The target is the Fe-S assembly protein IscX from Planctomycetota.

Target sequence: MTDTFHWLDVQRIAEELNDTHPDLDPLHVNFVDLKNMVMNLEGFEEQPGHPVNERILEAIQQHWIEERDG

Starting antibody Fv, with heavy and light chains each numbered sequentially: VH: EVQLLESGGGLVQPGGSLRLSCAASGFTFIDYLMSWVRQAPGKGLEWVSSIIGPYGNTYYADSVKGRFTISRDNSKNTLYLQMNSLRAEDTAVYYCARTNLGDEDSSDGMDVWGQGTTVTVSS VL: QAVLTQPASLSASPGASASLTCTLRSGFNVGSRAIYWYQQKPGSPPQYLLRYGSDSDKQQGSGVPSRFSGSKDASANAGILLISGLQSEDEADYYCMIDQFLRDVFGGGTKLTVL

Predicted structure:
Amino acid sequence: MTDTFHWLDVQRIAEELNDTHPDLDPLHVNFVDLKNMVMNLEGFEEQPGHPVNERILEAIQQHWIEERDG
Amino acid sequence: EVQLLESGGGLVQPGGSLRLSCAASGFTFIDYLMSWVRQAPGKGLEWVSSIIGPYGNTYYADSVKGRFTISRDNSKNTLYLQMNSLRAEDTAVYYCARTNLGDEDSSDGMDVWGQGTTVTVSS
Amino acid sequence: QAVLTQPASLSASPGASASLTCTLRSGFNVGSRAIYWYQQKPGSPPQYLLRYGSDSDKQQGSGVPSRFSGSKDASANAGILLISGLQSEDEADYYCMIDQFLRDVFGGGTKLTVL
């Protein structure tokens, strides 16, 4: 139905980051920059009451690493 | 009143299947990371599986990967664990738990647990 | 190999303090991880106690007395749960936990006896 996603869609976010930044090494992106990059993704909508948590950012980074390798 | 209530445990033979349920109430179910944690008799806690997000990103302990499937029905506020190819070492009390990852000031630990449901795998 | 190691048992006297350790396996750095602590009394589910990442990144569980606190010992690569002013009701099993990318890992637990 909608092609939107938010902070809890960690696998979708990782796929979008890999597609839009194919030359970036996820390990060299700090969490401030990572948060900003996610918020700038096309289709990303921050849901009310769902601010990002460090554990979510860590999960996104790990999924992004896995997308790069695969 | 925030509550989690597990059900579906029982006695099953090795190789058998069971489906556990966890009924949630008193909070916005879809917004939480939901987990299964088990405890074998006289042993410690072992994380089993978690599910997060409306599309169901899932995570499994290596010991259960390929045999167990976690799922959620957000319209019924219910978490499930489908357990297949059960083994004696799966014998445990199974707890469901919630984690709030949506608030910087939240504990982001497992702040509410159910009372558990007992699975016994024995010939 | 176990990721988190806790001593199996610990005894301490009423009114004293107990330090419960949670040692991370070689390859993990306690300084980069928040340590979560849970209490479990016989016949009951676990109860969340607190999280400790640093003095500026910590949180007490709801209703958990301030005599429970967390810290870290970097030289031992360990998280520490400190329980001061021990009471008989503190006799319980205590588990540490860390998160690995939304996969949780528990320690083996420490049985605290208050004598």

All structures and effects on binding here are a prediction model's presumably reasonable guesses, not measurements.

## Mutant 1: light 101

For light Phe101→Arg, predicted affinity falls relative to the incumbent, which at this point is the starting design. In CDR-L3, the phenylalanine lies against target Glu58 and Gln62. With arginine the complex cannot be placed reliably, which suggests that a positive charge near the glutamate is no substitute for nonpolar contact.

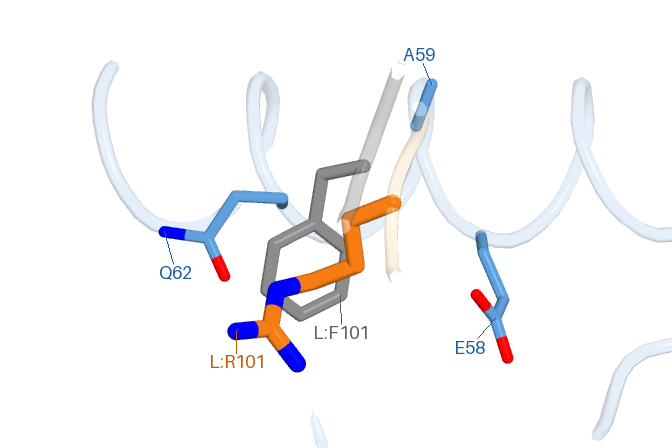
Light Phe101→Arg, with the old side chain gray, the new one orange, and target Glu58, Ala59 and Gln62 blue. These views use one predicted model apiece and draw its polar contacts as dashes; some don't hold up in repeat predictions, and the text doesn't count them.

## Mutant 2: light 101

What light Phe101→Val produces is essentially unaltered predicted binding, so the incumbent stays. Valine keeps the contacts with target Glu58 and Gln62 and also reaches Ala59. A smaller hydrophobic side chain apparently covers this helix about as well as the ring.

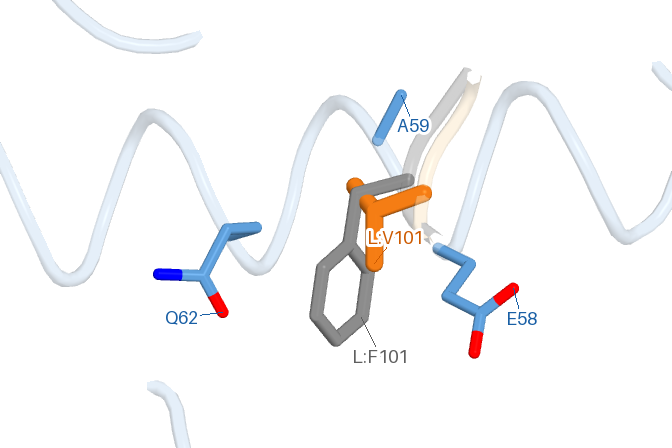
Light Phe101→Val beside target Glu58, Ala59 and Gln62.

## Mutant 3: light 104

Computationally, the binder carrying light Asp104→Ser binds comparably to the incumbent, and the change is not kept. This CDR-L3 position loses its salt bridge to target Arg55, and heavy Asp108 loses its hydrogen bond to target Asn53. Light Tyr36 gains a hydrogen bond to the arginine, which may compensate.

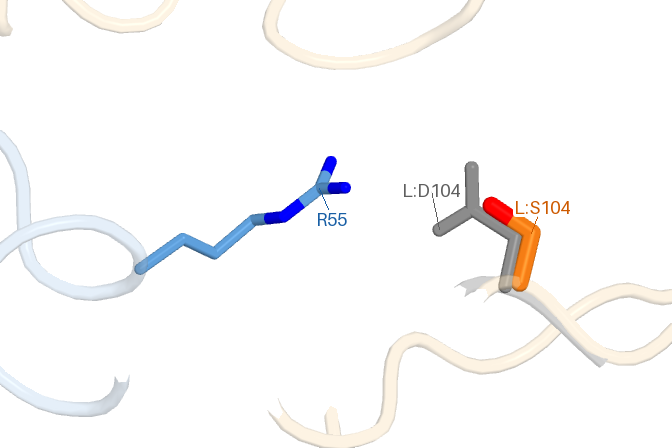
Light Asp104→Ser beside target Arg55.

## Mutant 4: heavy 33

Predicted binding after heavy Leu33→Asn: sharply reduced. The CDR-H1 leucine only grazes target Arg55, yet the mutant has no dependable binding pose. So slight a contact does not explain the loss; perhaps leucine supports the neighbouring loops.

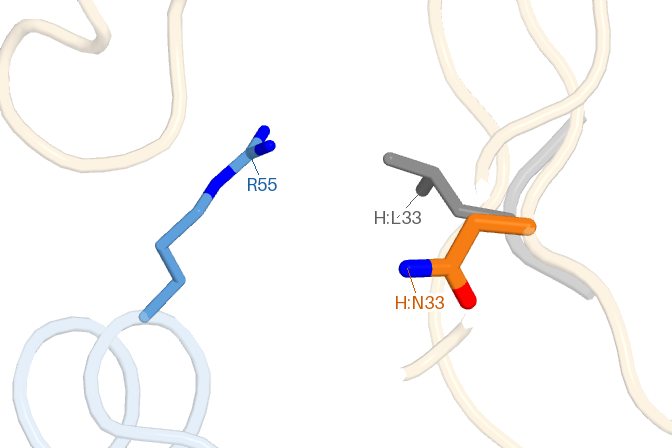
Heavy Leu33→Asn overlaid on the incumbent's pose, with target Arg55.

## Mutant 5: heavy 33 and 108

Benchmarked against the incumbent, heavy Leu33→Glu + heavy Asp108→Tyr ranks far lower for predicted binding. Heavy Leu33 skims target Arg55, while heavy Asp108 in CDR-H3 hydrogen-bonds to target Asn53 and, through its own backbone, to Arg55. The mutant's placement is uncertain. Lost hydrophobic support or crowding by the tyrosine could each be responsible.

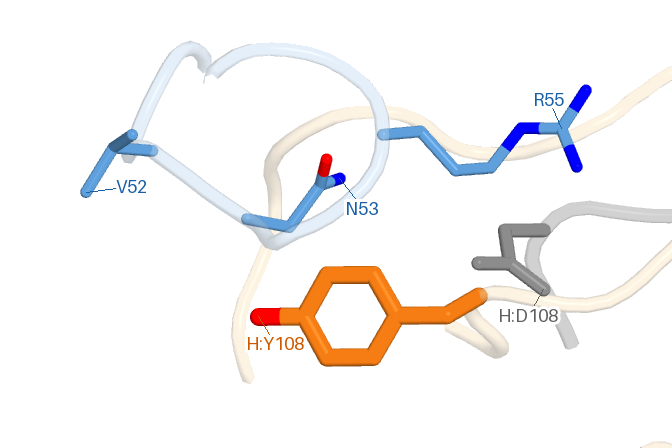
Heavy Asp108→Tyr beside target Val52, Asn53 and Arg55.

## Mutant 6: heavy 52 and 59

Judged against the incumbent, heavy Ile52→Met + heavy Tyr59→His confers greatly diminished binding in the prediction. In CDR-H2, the isoleucine rests on target Leu8, and the tyrosine lies against target His63 and hydrogen-bonds to it. No clear pose emerges for the mutant. Flexible methionine may fit less snugly, or histidine may lack the reach, but the pair leaves that open.

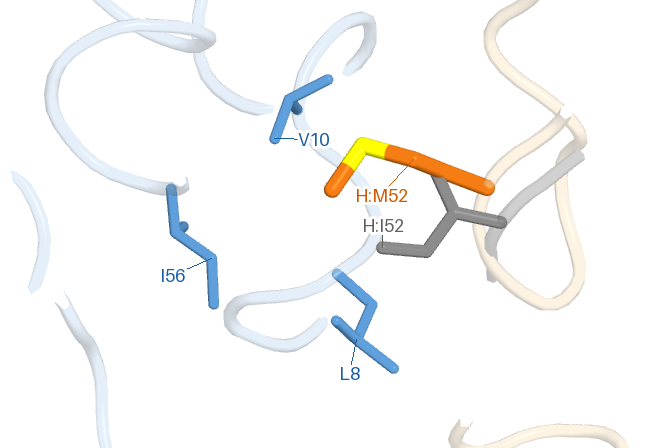
Heavy Ile52→Met beside target Leu8, Val10 and Ile56.

## Mutant 7: heavy 102

For heavy Gly102→Arg, computed affinity stays about level, and the incumbent stands. The CDR-H3 glycine brushes the target loop of Gly49, His50 and Pro51. Arginine settles against His50, but heavy Asp31 loses its hydrogen bond to that same histidine, so gain and loss may cancel.

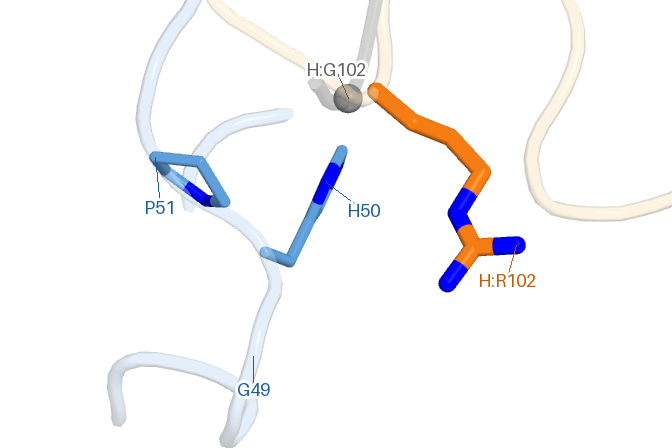
Heavy Gly102→Arg beside target Gly49, His50 and Pro51.

## Mutant 8: heavy 52 and light 36

What heavy Ile52→Asp + light Tyr36→Gln produces is much weaker predicted binding. The isoleucine contacts target Leu8, and the CDR-L1 tyrosine sits at the edge of target Arg55. The new contacts cannot be read with confidence. A carboxylate facing leucine is a plausible cost, although losing the tyrosine ring may matter too.

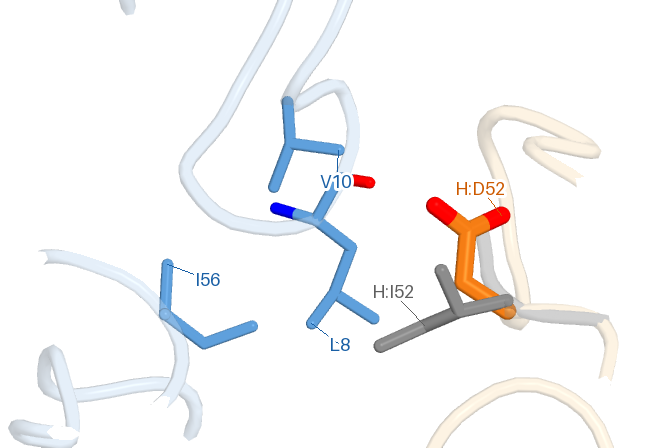
Heavy Ile52→Asp overlaid on the incumbent's pose, with target Leu8, Val10 and Ile56.

## Mutant 9: light 99

Computationally, the binder carrying light Asp99→Gln binds far less favorably than the incumbent. The CDR-L3 aspartate lies against target Arg55 and forms a salt bridge with it, whereas neutral glutamine yields no trustworthy pose. That charge pair seems to outweigh any repulsion from nearby target Glu58.

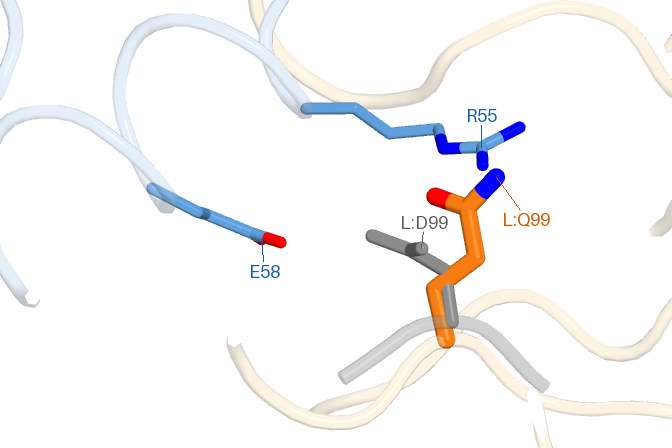
Light Asp99→Gln overlaid on the incumbent's pose, with target Arg55 and Glu58.

## Mutant 10: light 101 and 102

Expected binding after light Phe101→Ser + light Leu102→Glu: reduced. The original pair covers target Glu58, Gln62 and Ala59, and the mutant's position on the target is unresolved. Two polar replacements probably suit this helical patch poorly, though their separate effects are unknown.

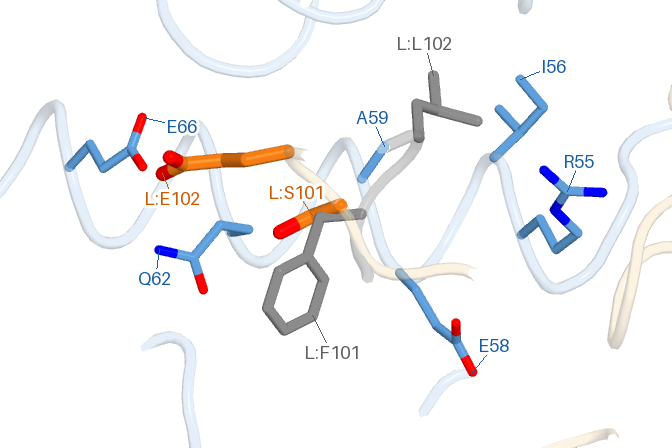
Light Phe101→Ser + light Leu102→Glu overlaid on the incumbent's pose, with target residues including Glu58, Ala59 and Gln62.

## Mutant 11: heavy 59

Benchmarked against the incumbent, heavy Tyr59→Lys ranks far lower for modelled binding. Tyrosine offers target His63 both a flat surface and a hydrogen bond, and with lysine the complex is poorly defined. Together with the earlier pair containing histidine here, this suggests a need for tyrosine's combination of ring and hydroxyl.

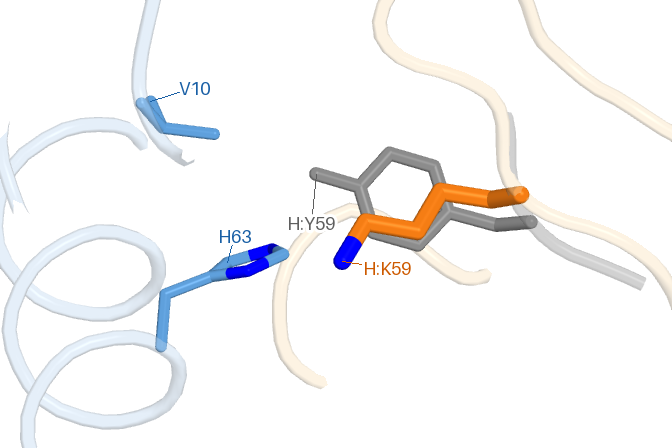
Heavy Tyr59→Lys beside target Val10 and His63.

## Mutant 12: heavy 108 and light 102

Judged against the incumbent, heavy Asp108→Asn + light Leu102→Arg confers greatly diminished predicted binding. One change removes a negative charge beside target Asn53 and Arg55, and the other puts a positive charge where leucine meets target Ala59. No reliable pose results. Either could make the binder less welcoming to the target's arginine.

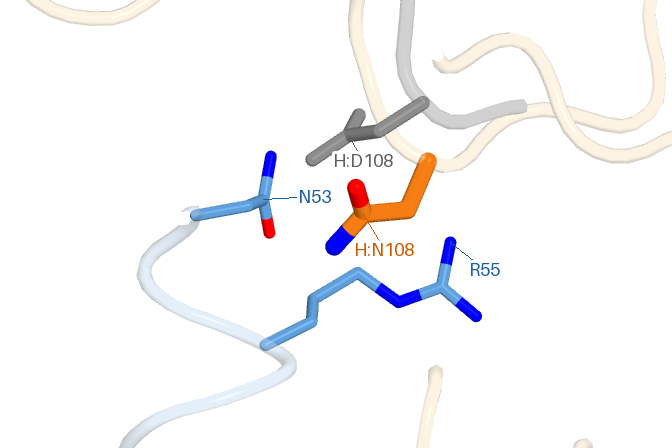
Heavy Asp108→Asn overlaid on the incumbent's pose, with target Asn53 and Arg55.

## Mutant 13: heavy 99

For heavy Thr99→Glu, predicted affinity falls steeply relative to the incumbent. The CDR-H3 threonine makes only marginal contact with target Arg55. Glutamate could in principle pair with that arginine, but the mutant has no settled pose. The contacts give no explanation; a longer, charged side chain may simply not fit.

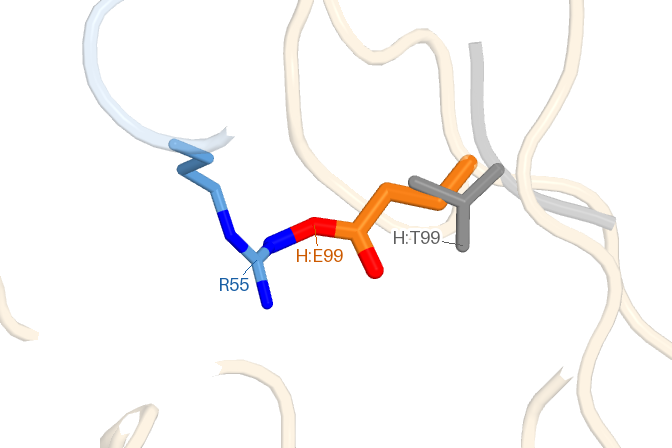
Heavy Thr99→Glu beside target Arg55.

## Mutant 14: heavy 57

What heavy Asn57→Asp produces is tighter predicted binding, and this mutant becomes the incumbent. The CDR-H2 asparagine touches target Val10 and hydrogen-bonds to its backbone. Aspartate bonds to the backbone of both Val10 and Gln11, plausibly because a carboxylate suits the free amide groups at the start of a helix. Nearby, heavy Pro54 now meets target His6, while heavy Tyr55 hydrogen-bonds to the backbone of target Thr4 and, through its own backbone, to target Asp9.

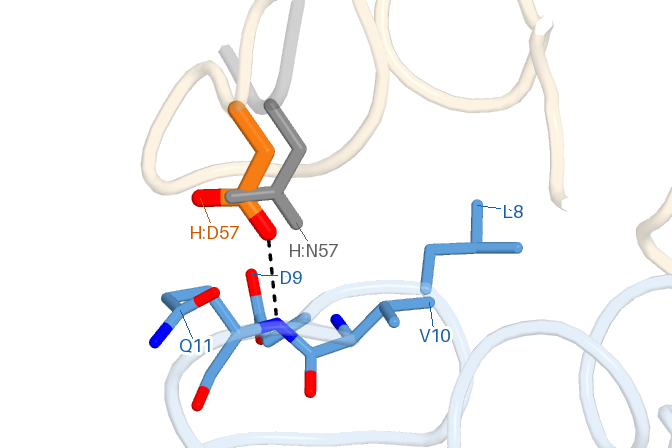
Heavy Asn57→Asp beside target Leu8, Asp9, Val10 and Gln11.

## Mutant 15: heavy 31 and 104

Computationally, the binder carrying heavy Asp31→Glu + heavy Glu104→Gln binds comparably to the incumbent, and neither change is kept. Either acid at heavy 31 in CDR-H1 just skims target Leu8. In CDR-H3, glutamine gives up the glutamate's contact with target Pro51. The contacts just gained by heavy Pro54 and Tyr55 also disappear, so the contacts alone do not explain the level result.

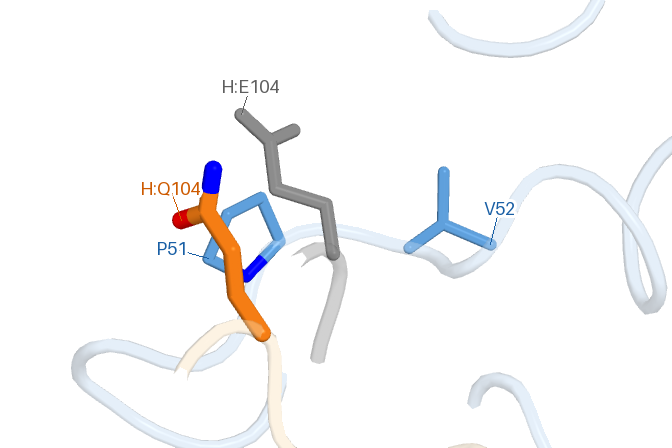
Heavy Glu104→Gln beside target Pro51 and Val52.

## Mutant 16: heavy 54

Predicted binding after heavy Pro54→Ser: improved, and the change joins heavy Asp57 in the incumbent. Proline only rests against target His6, whereas serine hydrogen-bonds to it. Serine's backbone also bonds to target Asp9, while heavy Tyr55 loses its backbone bond to that residue. The gain may come from the hydroxyl and backbone NH that proline lacks.

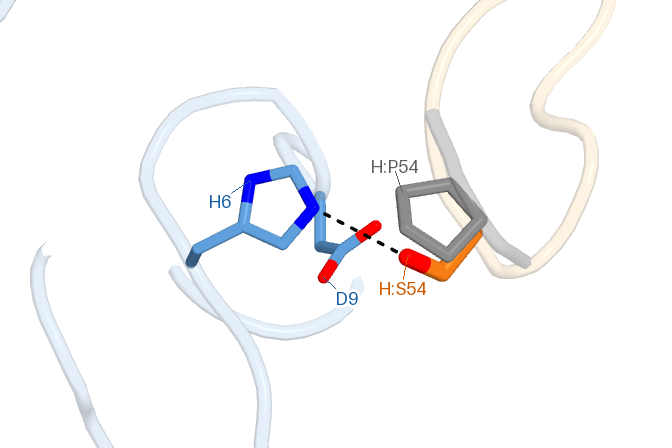
Heavy Pro54→Ser beside target His6 and Asp9.

## Mutant 17: heavy 100 and light 104

Benchmarked against the incumbent, heavy Asn100→Tyr + light Asp104→Glu ranks higher for predicted binding, and both changes are carried forward. The CDR-H3 asparagine has no consistent target contact, but tyrosine lies against target His50. Glutamate preserves the salt bridge to target Arg55. Light Tyr36 gains a hydrogen bond to that arginine, and heavy Gly102 loses its backbone bond to the histidine. The new ring, the longer acid or both may account for the gain.

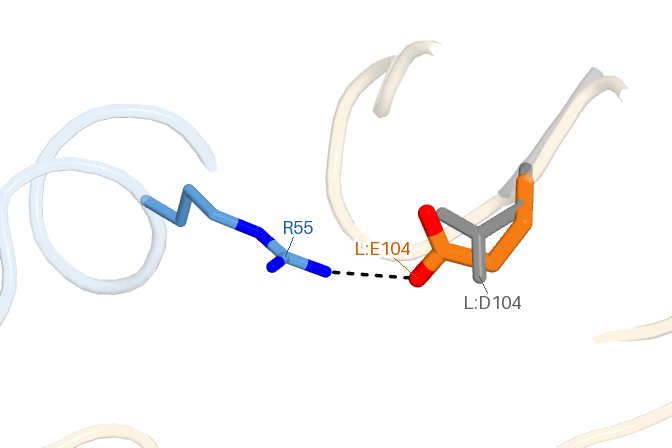
Light Asp104→Glu beside target Arg55.

## Mutant 18: heavy 100 and light 101

Judged against the incumbent, heavy Tyr100→Asn + light Phe101→Asn confers greatly diminished computed binding and is set aside. Heavy 100 loses its contact with target His50, and light 101 keeps target Gln62 but loses Glu58. Heavy Leu101 also leaves target Asn53. New hydrogen bonds from heavy Asp31 to target His50 and from heavy Ser54 to target Asp9 apparently do not compensate. Both rings go at once, so the loss cannot be assigned to either.

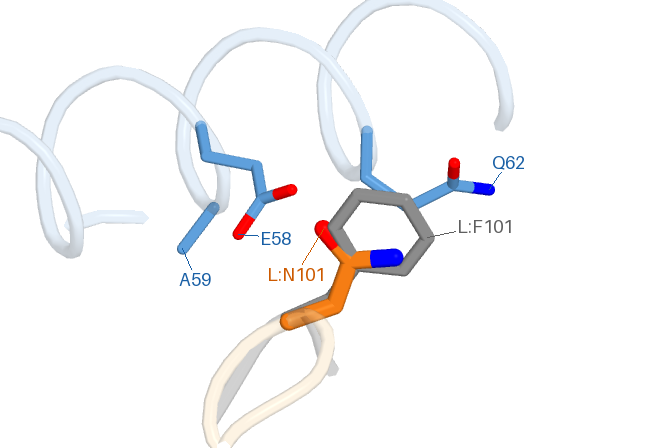
Light Phe101→Asn beside target Glu58, Ala59 and Gln62.

## The resulting design

The best design overall is mutant 17, which carries heavy Pro54→Ser + heavy Asn57→Asp + heavy Asn100→Tyr + light Asp104→Glu. Its predicted binding is far better than the starting design's, and its interface is modelled with confidence.

Final sequence: VH: EVQLLESGGGLVQPGGSLRLSCAASGFTFIDYLMSWVRQAPGKGLEWVSSIIGSYGDTYYADSVKGRFTISRDNSKNTLYLQMNSLRAEDTAVYYCARTYLGDEDSSDGMDVWGQGTTVTVSS VL: QAVLTQPASLSASPGASASLTCTLRSGFNVGSRAIYWYQQKPGSPPQYLLRYGSDSDKQQGSGVPSRFSGSKDASANAGILLISGLQSEDEADYYCMIDQFLREVFGGGTKLTVL

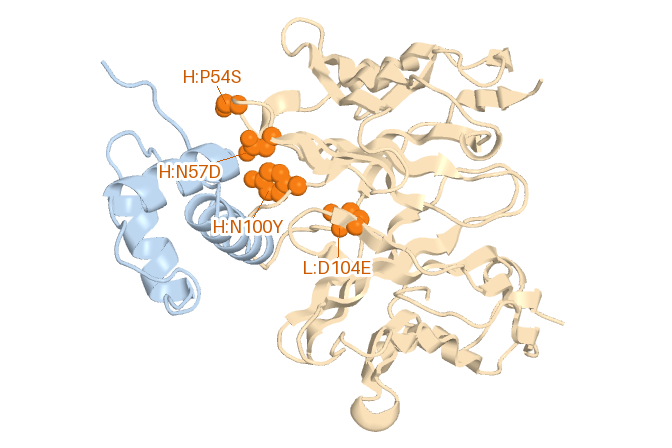
The whole final complex, with the target pale blue, the binder pale orange and the side chains that differ from the start as orange spheres.

## What the target wants

The predictions favor acidic side chains at particular places around target Arg55. Light Asp99 has the clearest support. Light Glu104 adds a salt bridge, though serine is tolerated in place of the original aspartate. Light Tyr36 and heavy Leu101 and Asp108 also contact the arginine, but none is tested alone.

Near the target's N-terminus, they favor short hydrogen-bonding side chains: heavy Asp57 for the backbone of target Val10 and Gln11, and heavy Ser54 for target His6 and Asp9. Heavy Ile52 supplies nonpolar contact with target Leu8.

Elsewhere they favor rings and hydrophobic surface: heavy Tyr59 on target His63, phenylalanine or valine at light 101 on target Glu58 and Gln62, and, on the evidence of paired changes only, heavy Tyr100 on target His50 and light Leu102 on target Ala59.

The predictions argue against neutralizing light Asp99, putting lysine at heavy 59, or making light 101 and 102 polar or charged. They also disfavor polar replacements for heavy Leu33 and glutamate in place of heavy Thr99, even though both original residues hardly reach the target.